Redesigning an antibody against a Peptoniphilus ACT domain-containing protein

The surface this antibody covers is a helix near the target's C-terminus, the short tail after it, and parts of the neighbouring strands. The target is an ACT domain-containing protein from Peptoniphilus, and the sequence used may be just one domain of it. The binder is an antibody Fv with a heavy and a light chain.

Target sequence: MKAVINIVGKDKVGIVHKSTGLLVKYGINIVDINQTIIDGYFNMIMIVDISKMSGSFDDLIHDYGKLEREIEVKIKVMHEDIFNAMHII

Starting design: VH: QVQLQQSGPGLVKPSQTLSLTCGISGDSPPGTIAVLNWLRQSPSRGLEWLGRTYYYDEWNNDYAVSMKSRITINPDTSRNQFSLQLNSVTPEDTAVYYCARLDISIKKGKLYLGNVWGRGTLVTVSS VL: QSVLTQPPSASGTPGQRVTISCSGSSSNIGKSYVNWYQQVPGKPPKLLIYYDSKRFSGVSDRFSGSKSGTSASLAISGLQSEDEADYYCEAKDISTTDEVFGGGTKLTVL

Predicted starting complex, target first:
Amino acid sequence: MKAVINIVGKDKVGIVHKSTGLLVKYGINIVDINQTIIDGYFNMIMIVDISKMSGSFDDLIHDYGKLEREIEVKIKVMHEDIFNAMHII
Amino acid sequence: QVQLQQSGPGLVKPSQTLSLTCGISGDSPPGTIAVLNWLRQSPSRGLEWLGRTYYYDEWNNDYAVSMKSRITINPDTSRNQFSLQLNSVTPEDTAVYYCARLDISIKKGKLYLGNVWGRGTLVTVSS
Amino acid sequence: QSVLTQPPSASGTPGQRVTISCSGSSSNIGKSYVNWYQQVPGKPPKLLIYYDSKRFSGVSDRFSGSKSGTSASLAISGLQSEDEADYYCEAKDISTTDEVFGGGTKLTVL
């Protein structure tokens, strides 16, 4: 089972470190990562394997919600199947 | 099943705000995620995605990079509709505007999709 | 200029097979699924193919999609007069998170 974590916002020091630190807390492995910076805006998409995570997916969402407020970026966390489907128009 | 009804003025003056509404009728099964998109189409620019709104844990918006500074898409669940506002329009914003809805459901690991587009609304930006 | 590149036109005779190409980059077609849409004049676009090659409900098996690297292709076999339409490819660009379209291909059935 995979999830997608998308982080968008003004680029600042520590975004990658803090966001991946939450994955370590839950024992989550990164499957793929793409990062770009456009006009000073940070955009990162991580695909992660949650099949063996400690804790619940809701706990992960909650913790990313806290991080979102702490570093003033937008963070979206969702199941990969939903993420892939929503880009059909 | 689900149907979309577009409404809004067909003529807007330069520098004003273009406002369109997309009404939603019919039912989706429970547990369906609805993704609500706005697009436009013109002879010179072709088909362009403008943005979307959807509820997944909370209301979310995604906007095209070129539109971010001028666009707002809002759901109105009480009226079962969603809207597009595009500020500071110019003649280059003349196009047929479409709303579109994607319904996503996953049951027993299988993906089910519903998809419907509105008929389109021609909006002309001219003095 | 559209982000994805399609030939502006294509043609064939009834019964033939035609293909429509869609060329992108590593940030869109190379990393994201390709969807295809049909637009009959005077009507909105209609979803044909999603996830590179899966047919949407009710779409004839004469339509098929494929992808290789940063390019995608829509194939229509057994061409019929009602296939005369515009065809668009679409994908997410992961660098901007935008949904991007090709410029469209006008298919004429001769």

Every structure and effect described here comes from computation, with nothing measured. Positions are counted sequentially along each chain, without a standard antibody numbering scheme. Binder residues are marked heavy or light. Each variant is built on the working design, the best so far, and compared with it.

Do heavy Y to E at position 56, heavy E to L at position 58 and light Y to D at position 51 weaken or strengthen the association with the target?

Result: They are predicted to weaken it. Heavy Y56 lies against target M78 and I82 and hydrogen-bonds to the H79 backbone, whereas glutamate only grazes V77 and M78. Heavy L58 gives up a salt bridge to target K74. Light Y51 covers target N84, A85 and I88, but aspartate hardly reaches the surface. Any of these losses could contribute.

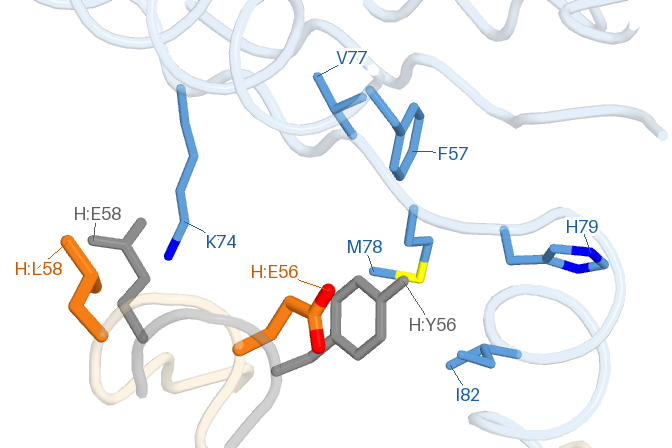
Heavy Y to E at position 56 and E to L at position 58 near target K74, M78, H79 and I82, with old side chains gray, new ones orange and target residues blue. Dashes in these pictures mark polar contacts in a single prediction; the text counts only contacts that most of the models share.

Weaker or stronger: the binder with heavy Y to E at position 56 and light Y to N at position 33?

Result: Weaker, by prediction. Heavy E56 keeps just a faint touch on target M78, and light N33 loses most of the tyrosine's contact with target N84. Heavy Y54 also drops its hydrogen bond to target K76. Smaller polar side chains probably cannot replace the broad faces of these rings.

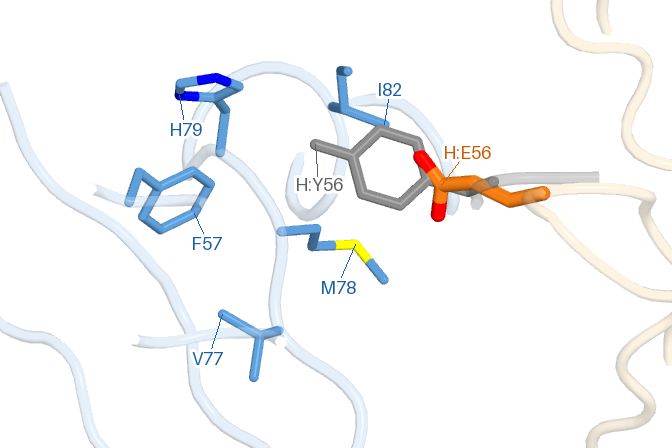
Heavy Y to E at position 56, with target M78, H79 and I82.

Does a variant with Y to R at heavy positions 54 and 56 and light position 33 bind more poorly than the working design?

Result: Yes, it is predicted to bind far more poorly. The binder can no longer be placed reliably, so there are no new contacts to interpret. The tyrosines it replaces cover target M78, I82, N84 and M86, a largely nonpolar stretch that plausibly has little use for added positive charge.

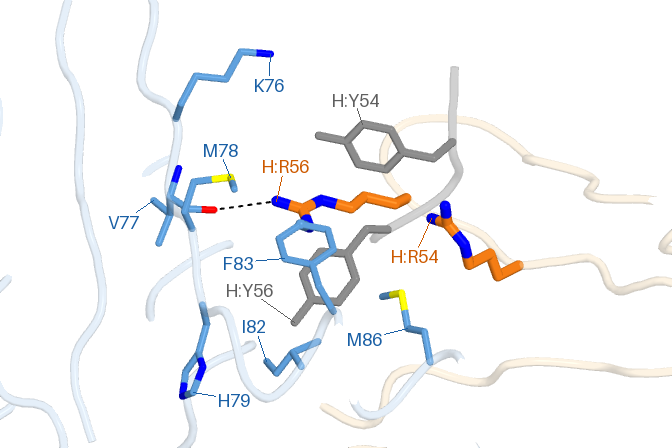
Heavy Y to R at positions 54 and 56, with target K76, M78, I82 and M86.

Do heavy I to L at position 106 and light S to I at position 95 strengthen or weaken the complex?

Result: Neither, as predicted binding is about the same. Heavy L106 stays on target I82 and trades D81 for H79. Light I95 rests against target T36 but loses the backbone hydrogen bonds to T36 and N43. Small gains and losses may cancel, and the working design stays as it is.

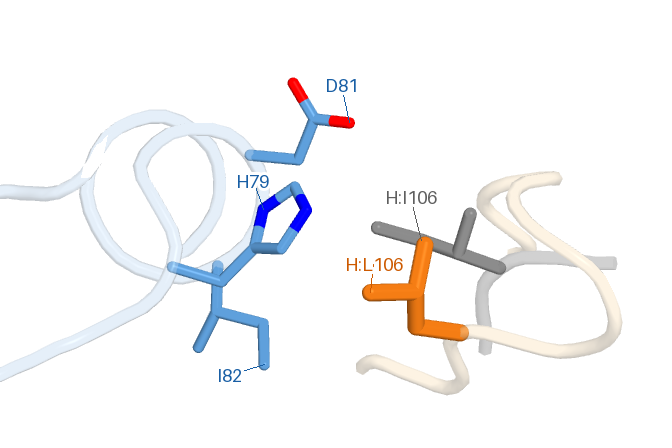
Heavy I to L at position 106, with target H79, D81 and I82.

Does heavy N to G at position 37 weaken or strengthen the association?

Result: It weakens the modelled association. Heavy N37 helps line the pocket for I89, the target's last residue. Glycine has no side chain to offer, and heavy L39 loses touch with I89 too. Heavy W49 and R52 gain hydrogen bonds to the I89 backbone, but these apparently cannot make up for a looser pocket.

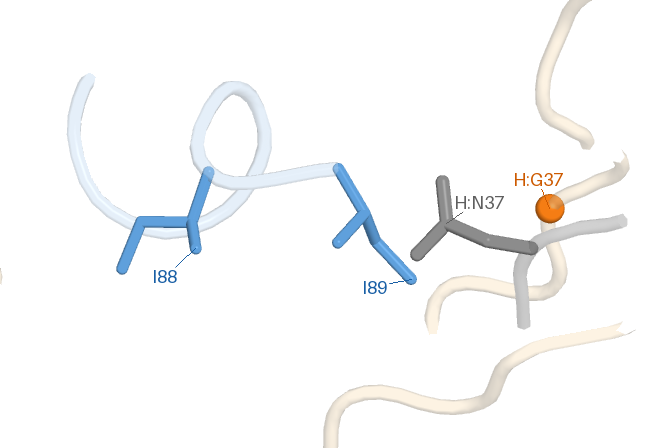
Heavy N to G at position 37, with target I88 and I89.

Weaker or stronger: the binder with heavy Y to L at position 54, N to R at position 60 and K to L at position 108?

Result: The prediction is weaker. Heavy L54 keeps target M86 but loses M78 and the hydrogen bond to K76. Heavy R60 puts a positive charge beside target K76, whose salt bridge with heavy D62 disappears. Heavy position 108 has no lasting contact before or after, so lost coverage and repulsion are the likelier causes.

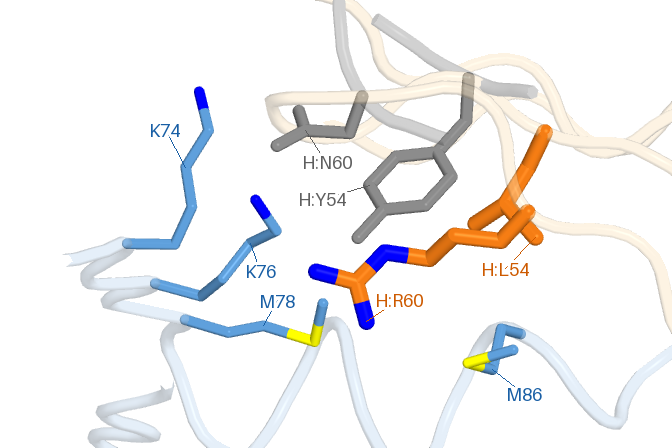
Heavy Y to L at position 54 and N to R at position 60, with target K76, M78 and M86.

Is binding poorer with heavy I to V at position 33 and light Y to W at position 51?

Result: Yes, computed binding is poorer. Heavy V33 still meets target I82. Light W51 reaches target D81 but leaves I88, and its hydrogen bond moves from the A85 backbone to that of N84. Heavy Y54 and Y56 both lose hydrogen bonds, so the larger ring may disturb the fit, though its effect is not isolated.

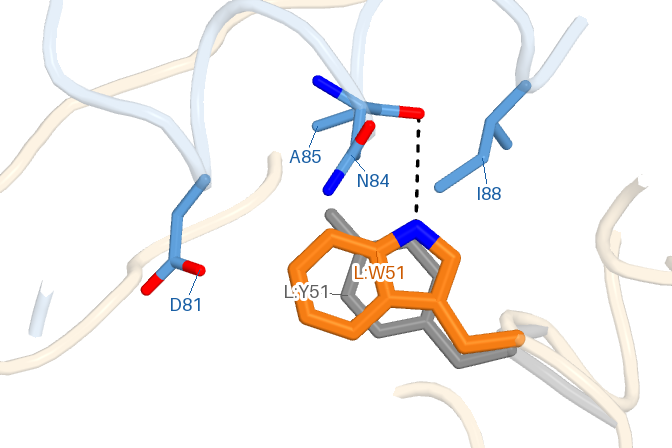
Light Y to W at position 51, with target D81, N84, A85 and I88, the old binder superimposed on the new pose.

Does light S to G at position 95 strengthen or weaken the complex?

Result: It does neither in the prediction, and the change is not kept. This residue bonds to target T36 and N43 through its backbone, which glycine does just as serine did. The side chain seems to matter little.

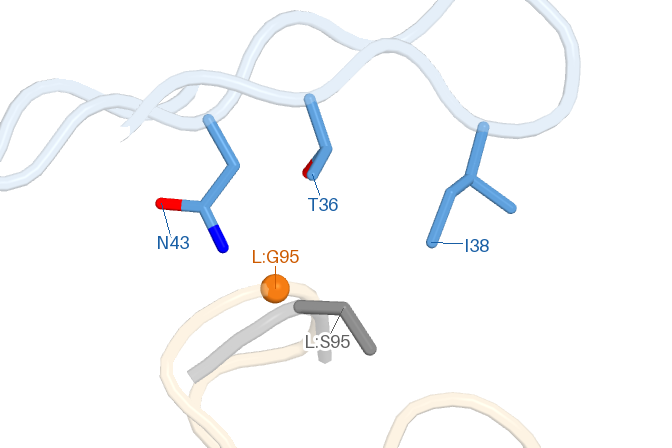
Light S to G at position 95, with target T36, I38 and N43.

Do heavy L to Y at position 113 and light I to N at position 94 weaken or strengthen the association?

Result: They are expected to weaken it. Heavy Y113 makes firmer contact with target A85 than leucine did. Light I94 sits against target N34, however, and asparagine only brushes N34 and I45. Losing nonpolar bulk over this strand may be the cost, although the two changes cannot be separated.

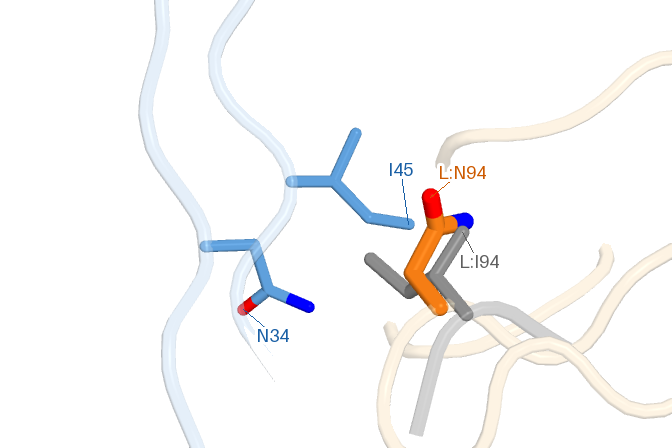
Light I to N at position 94, with target N34 and I45.

Weaker or stronger: the binder with heavy E to W at position 58?

Result: Weaker, as modelled. Heavy E58 pairs with target K74 while sitting close to the like-charged E68. Tryptophan removes both interactions and offers only a glancing contact with target I61, and heavy Y56 loses its bond to the target H79 backbone. Uncharged bulk seems a poor substitute for a salt bridge here.

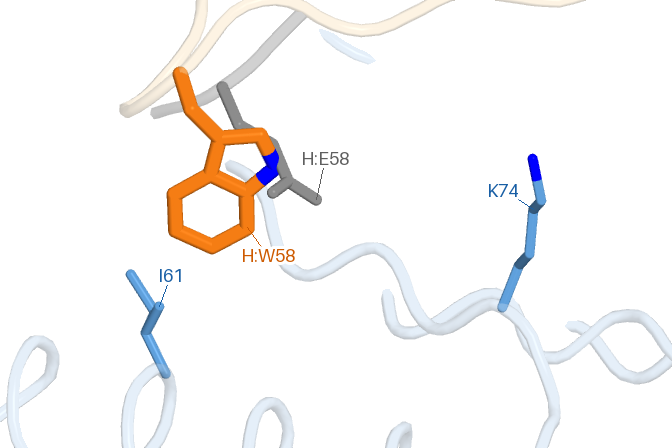
Heavy E to W at position 58, with target I61 and K74.

Does heavy Y to R at position 56, on its own, leave the binder worse off than the working design?

Result: Yes, predicted binding is weaker. Arginine merely skims target M78 and F83, and the binder shifts, breaking the links from heavy Y54 to target K76 and from heavy E58 to target K74. This variant isolates heavy Y56 and suggests that its fit against target M78 and I82 steadies the whole loop.

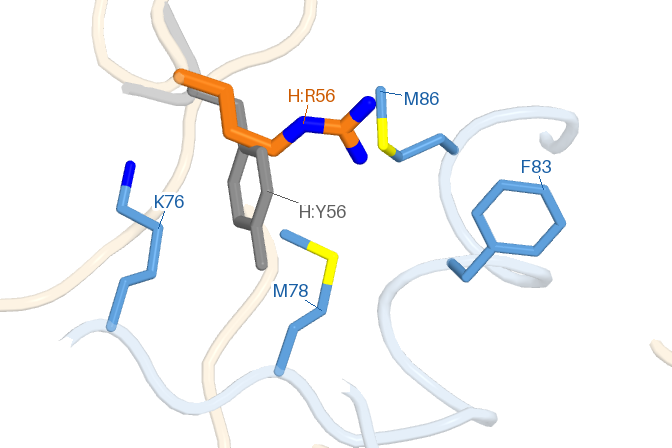
Heavy Y to R at position 56, with target K76, M78, F83 and M86, the old binder superimposed on the new pose.

Do heavy Y to F at position 54 and light I to Y at position 94 strengthen or weaken the complex?

Result: They strengthen the predicted complex, and both enter the working design. Heavy F54 gives up the hydrogen bond to target K76 but still covers M78 and M86, so the ring appears to matter more than the hydroxyl. Light Y94 extends from target N34 to I45. Light K31 also gains a hydrogen bond to target N34, and heavy R52 meets target M86. The credit belongs to the pair.

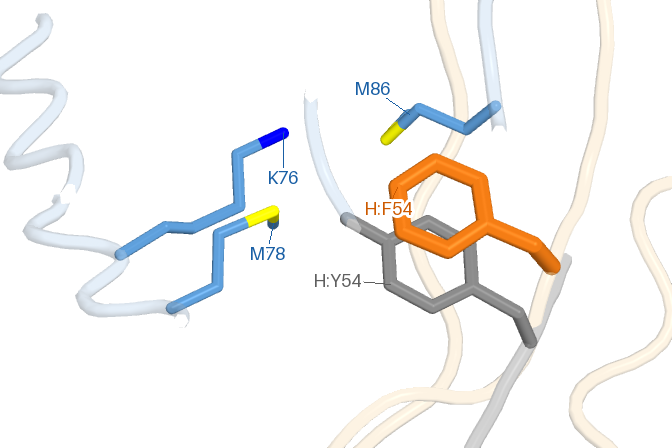
Heavy Y to F at position 54, with target K76, M78 and M86.

Do heavy F to L at position 54 and light K to E at position 92 weaken or strengthen the association?

Result: They weaken it, by prediction. Heavy L54 scarcely reaches target M78 and M86, and heavy L102 loses M86 as well. Light E92 gains a hydrogen bond to target H87 but gives up lysine's contact with F83. Both variants with heavy L54 fall short, consistent with a need for a ring, though neither tests it alone.

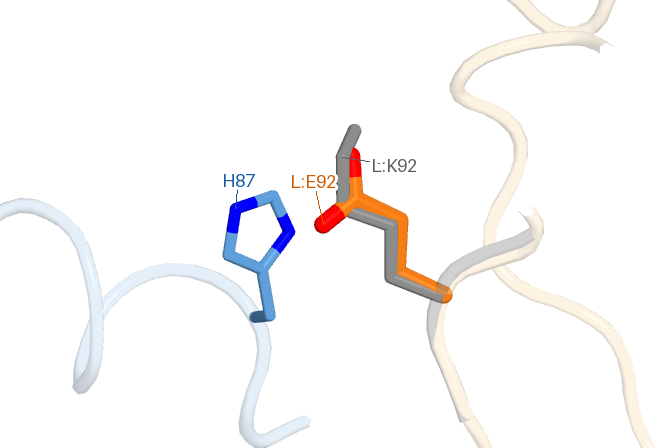
Light K to E at position 92, with target H87, the old binder superimposed on the new pose.

Weaker or stronger: the binder with light K to A at position 92?

Result: Stronger, as computed, and the change is carried forward. Alanine keeps target H87 but loses F83, so its own contacts do not explain the gain. Elsewhere, light K31 forms a salt bridge with target D32, and heavy L113 settles against target I88. Removing a charge from a fairly nonpolar spot may let the neighbours fit better.

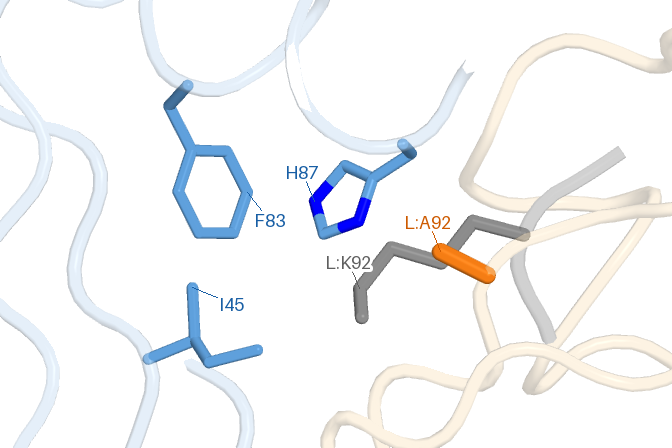
Light K to A at position 92, with target I45, F83 and H87.

Is binding poorer with heavy E to R at position 58, light A to F at position 92 and light E to D at position 99?

Result: No, it is predicted to be stronger, and all three changes are kept. Heavy R58 turns the like-charge encounter with target E68 into a salt bridge and hydrogen-bonds to the I75 backbone. Light F92 reaches beyond target H87 to I45 and F83, filling space without adding charge. Light D99 preserves glutamate's contacts with target H87 and I89. The first two look the likeliest contributors, but none is isolated.

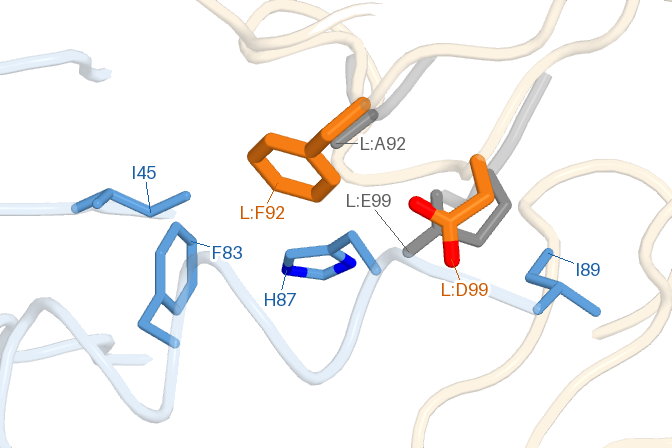
Light E to D at position 99 and A to F at position 92, with target I45, F83, H87 and I89.

This variant is the best overall, with a confidently modelled interface and much stronger predicted binding than the start. It differs from the starting design at heavy F54 and R58 and at light F92, Y94 and D99.

Final design: VH: QVQLQQSGPGLVKPSQTLSLTCGISGDSPPGTIAVLNWLRQSPSRGLEWLGRTFYYDRWNNDYAVSMKSRITINPDTSRNQFSLQLNSVTPEDTAVYYCARLDISIKKGKLYLGNVWGRGTLVTVSS VL: QSVLTQPPSASGTPGQRVTISCSGSSSNIGKSYVNWYQQVPGKPPKLLIYYDSKRFSGVSDRFSGSKSGTSASLAISGLQSEDEADYYCEAFDYSTTDDVFGGGTKLTVL

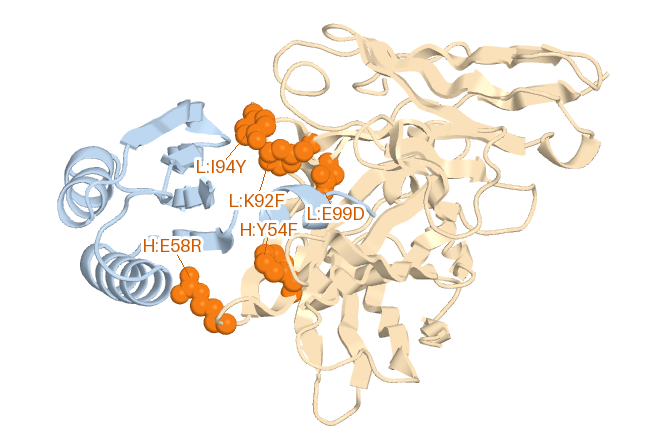
The final complex, with the target pale blue, the binder pale orange and side chains that differ from the start as orange spheres.

The predictions favor a binder that encloses the target's tail and covers the helix before it. Target I89 sits among heavy N37, L39, W49 and W117 and light Y37 and F101, while light Y51 and heavy L102 flank target I88. Aromatic rings at heavy 54 and 56 suit target M78, I82 and M86. An uncharged side chain at light 92 suits target I45, F83 and H87, and the best design pairs phenylalanine there with tyrosine at light 94. Its charges have specific partners: heavy R58 with target E68, heavy D62 with target K76, and light D99 with target H87.

The same predictions argue against a charged residue at heavy 56, glycine at heavy 37 and tryptophan at heavy 58. Less certainly, because these changes came in combinations, they disfavor leucine at heavy 54, a positive charge beside target K76, and replacing the tyrosines at light 33 and 51.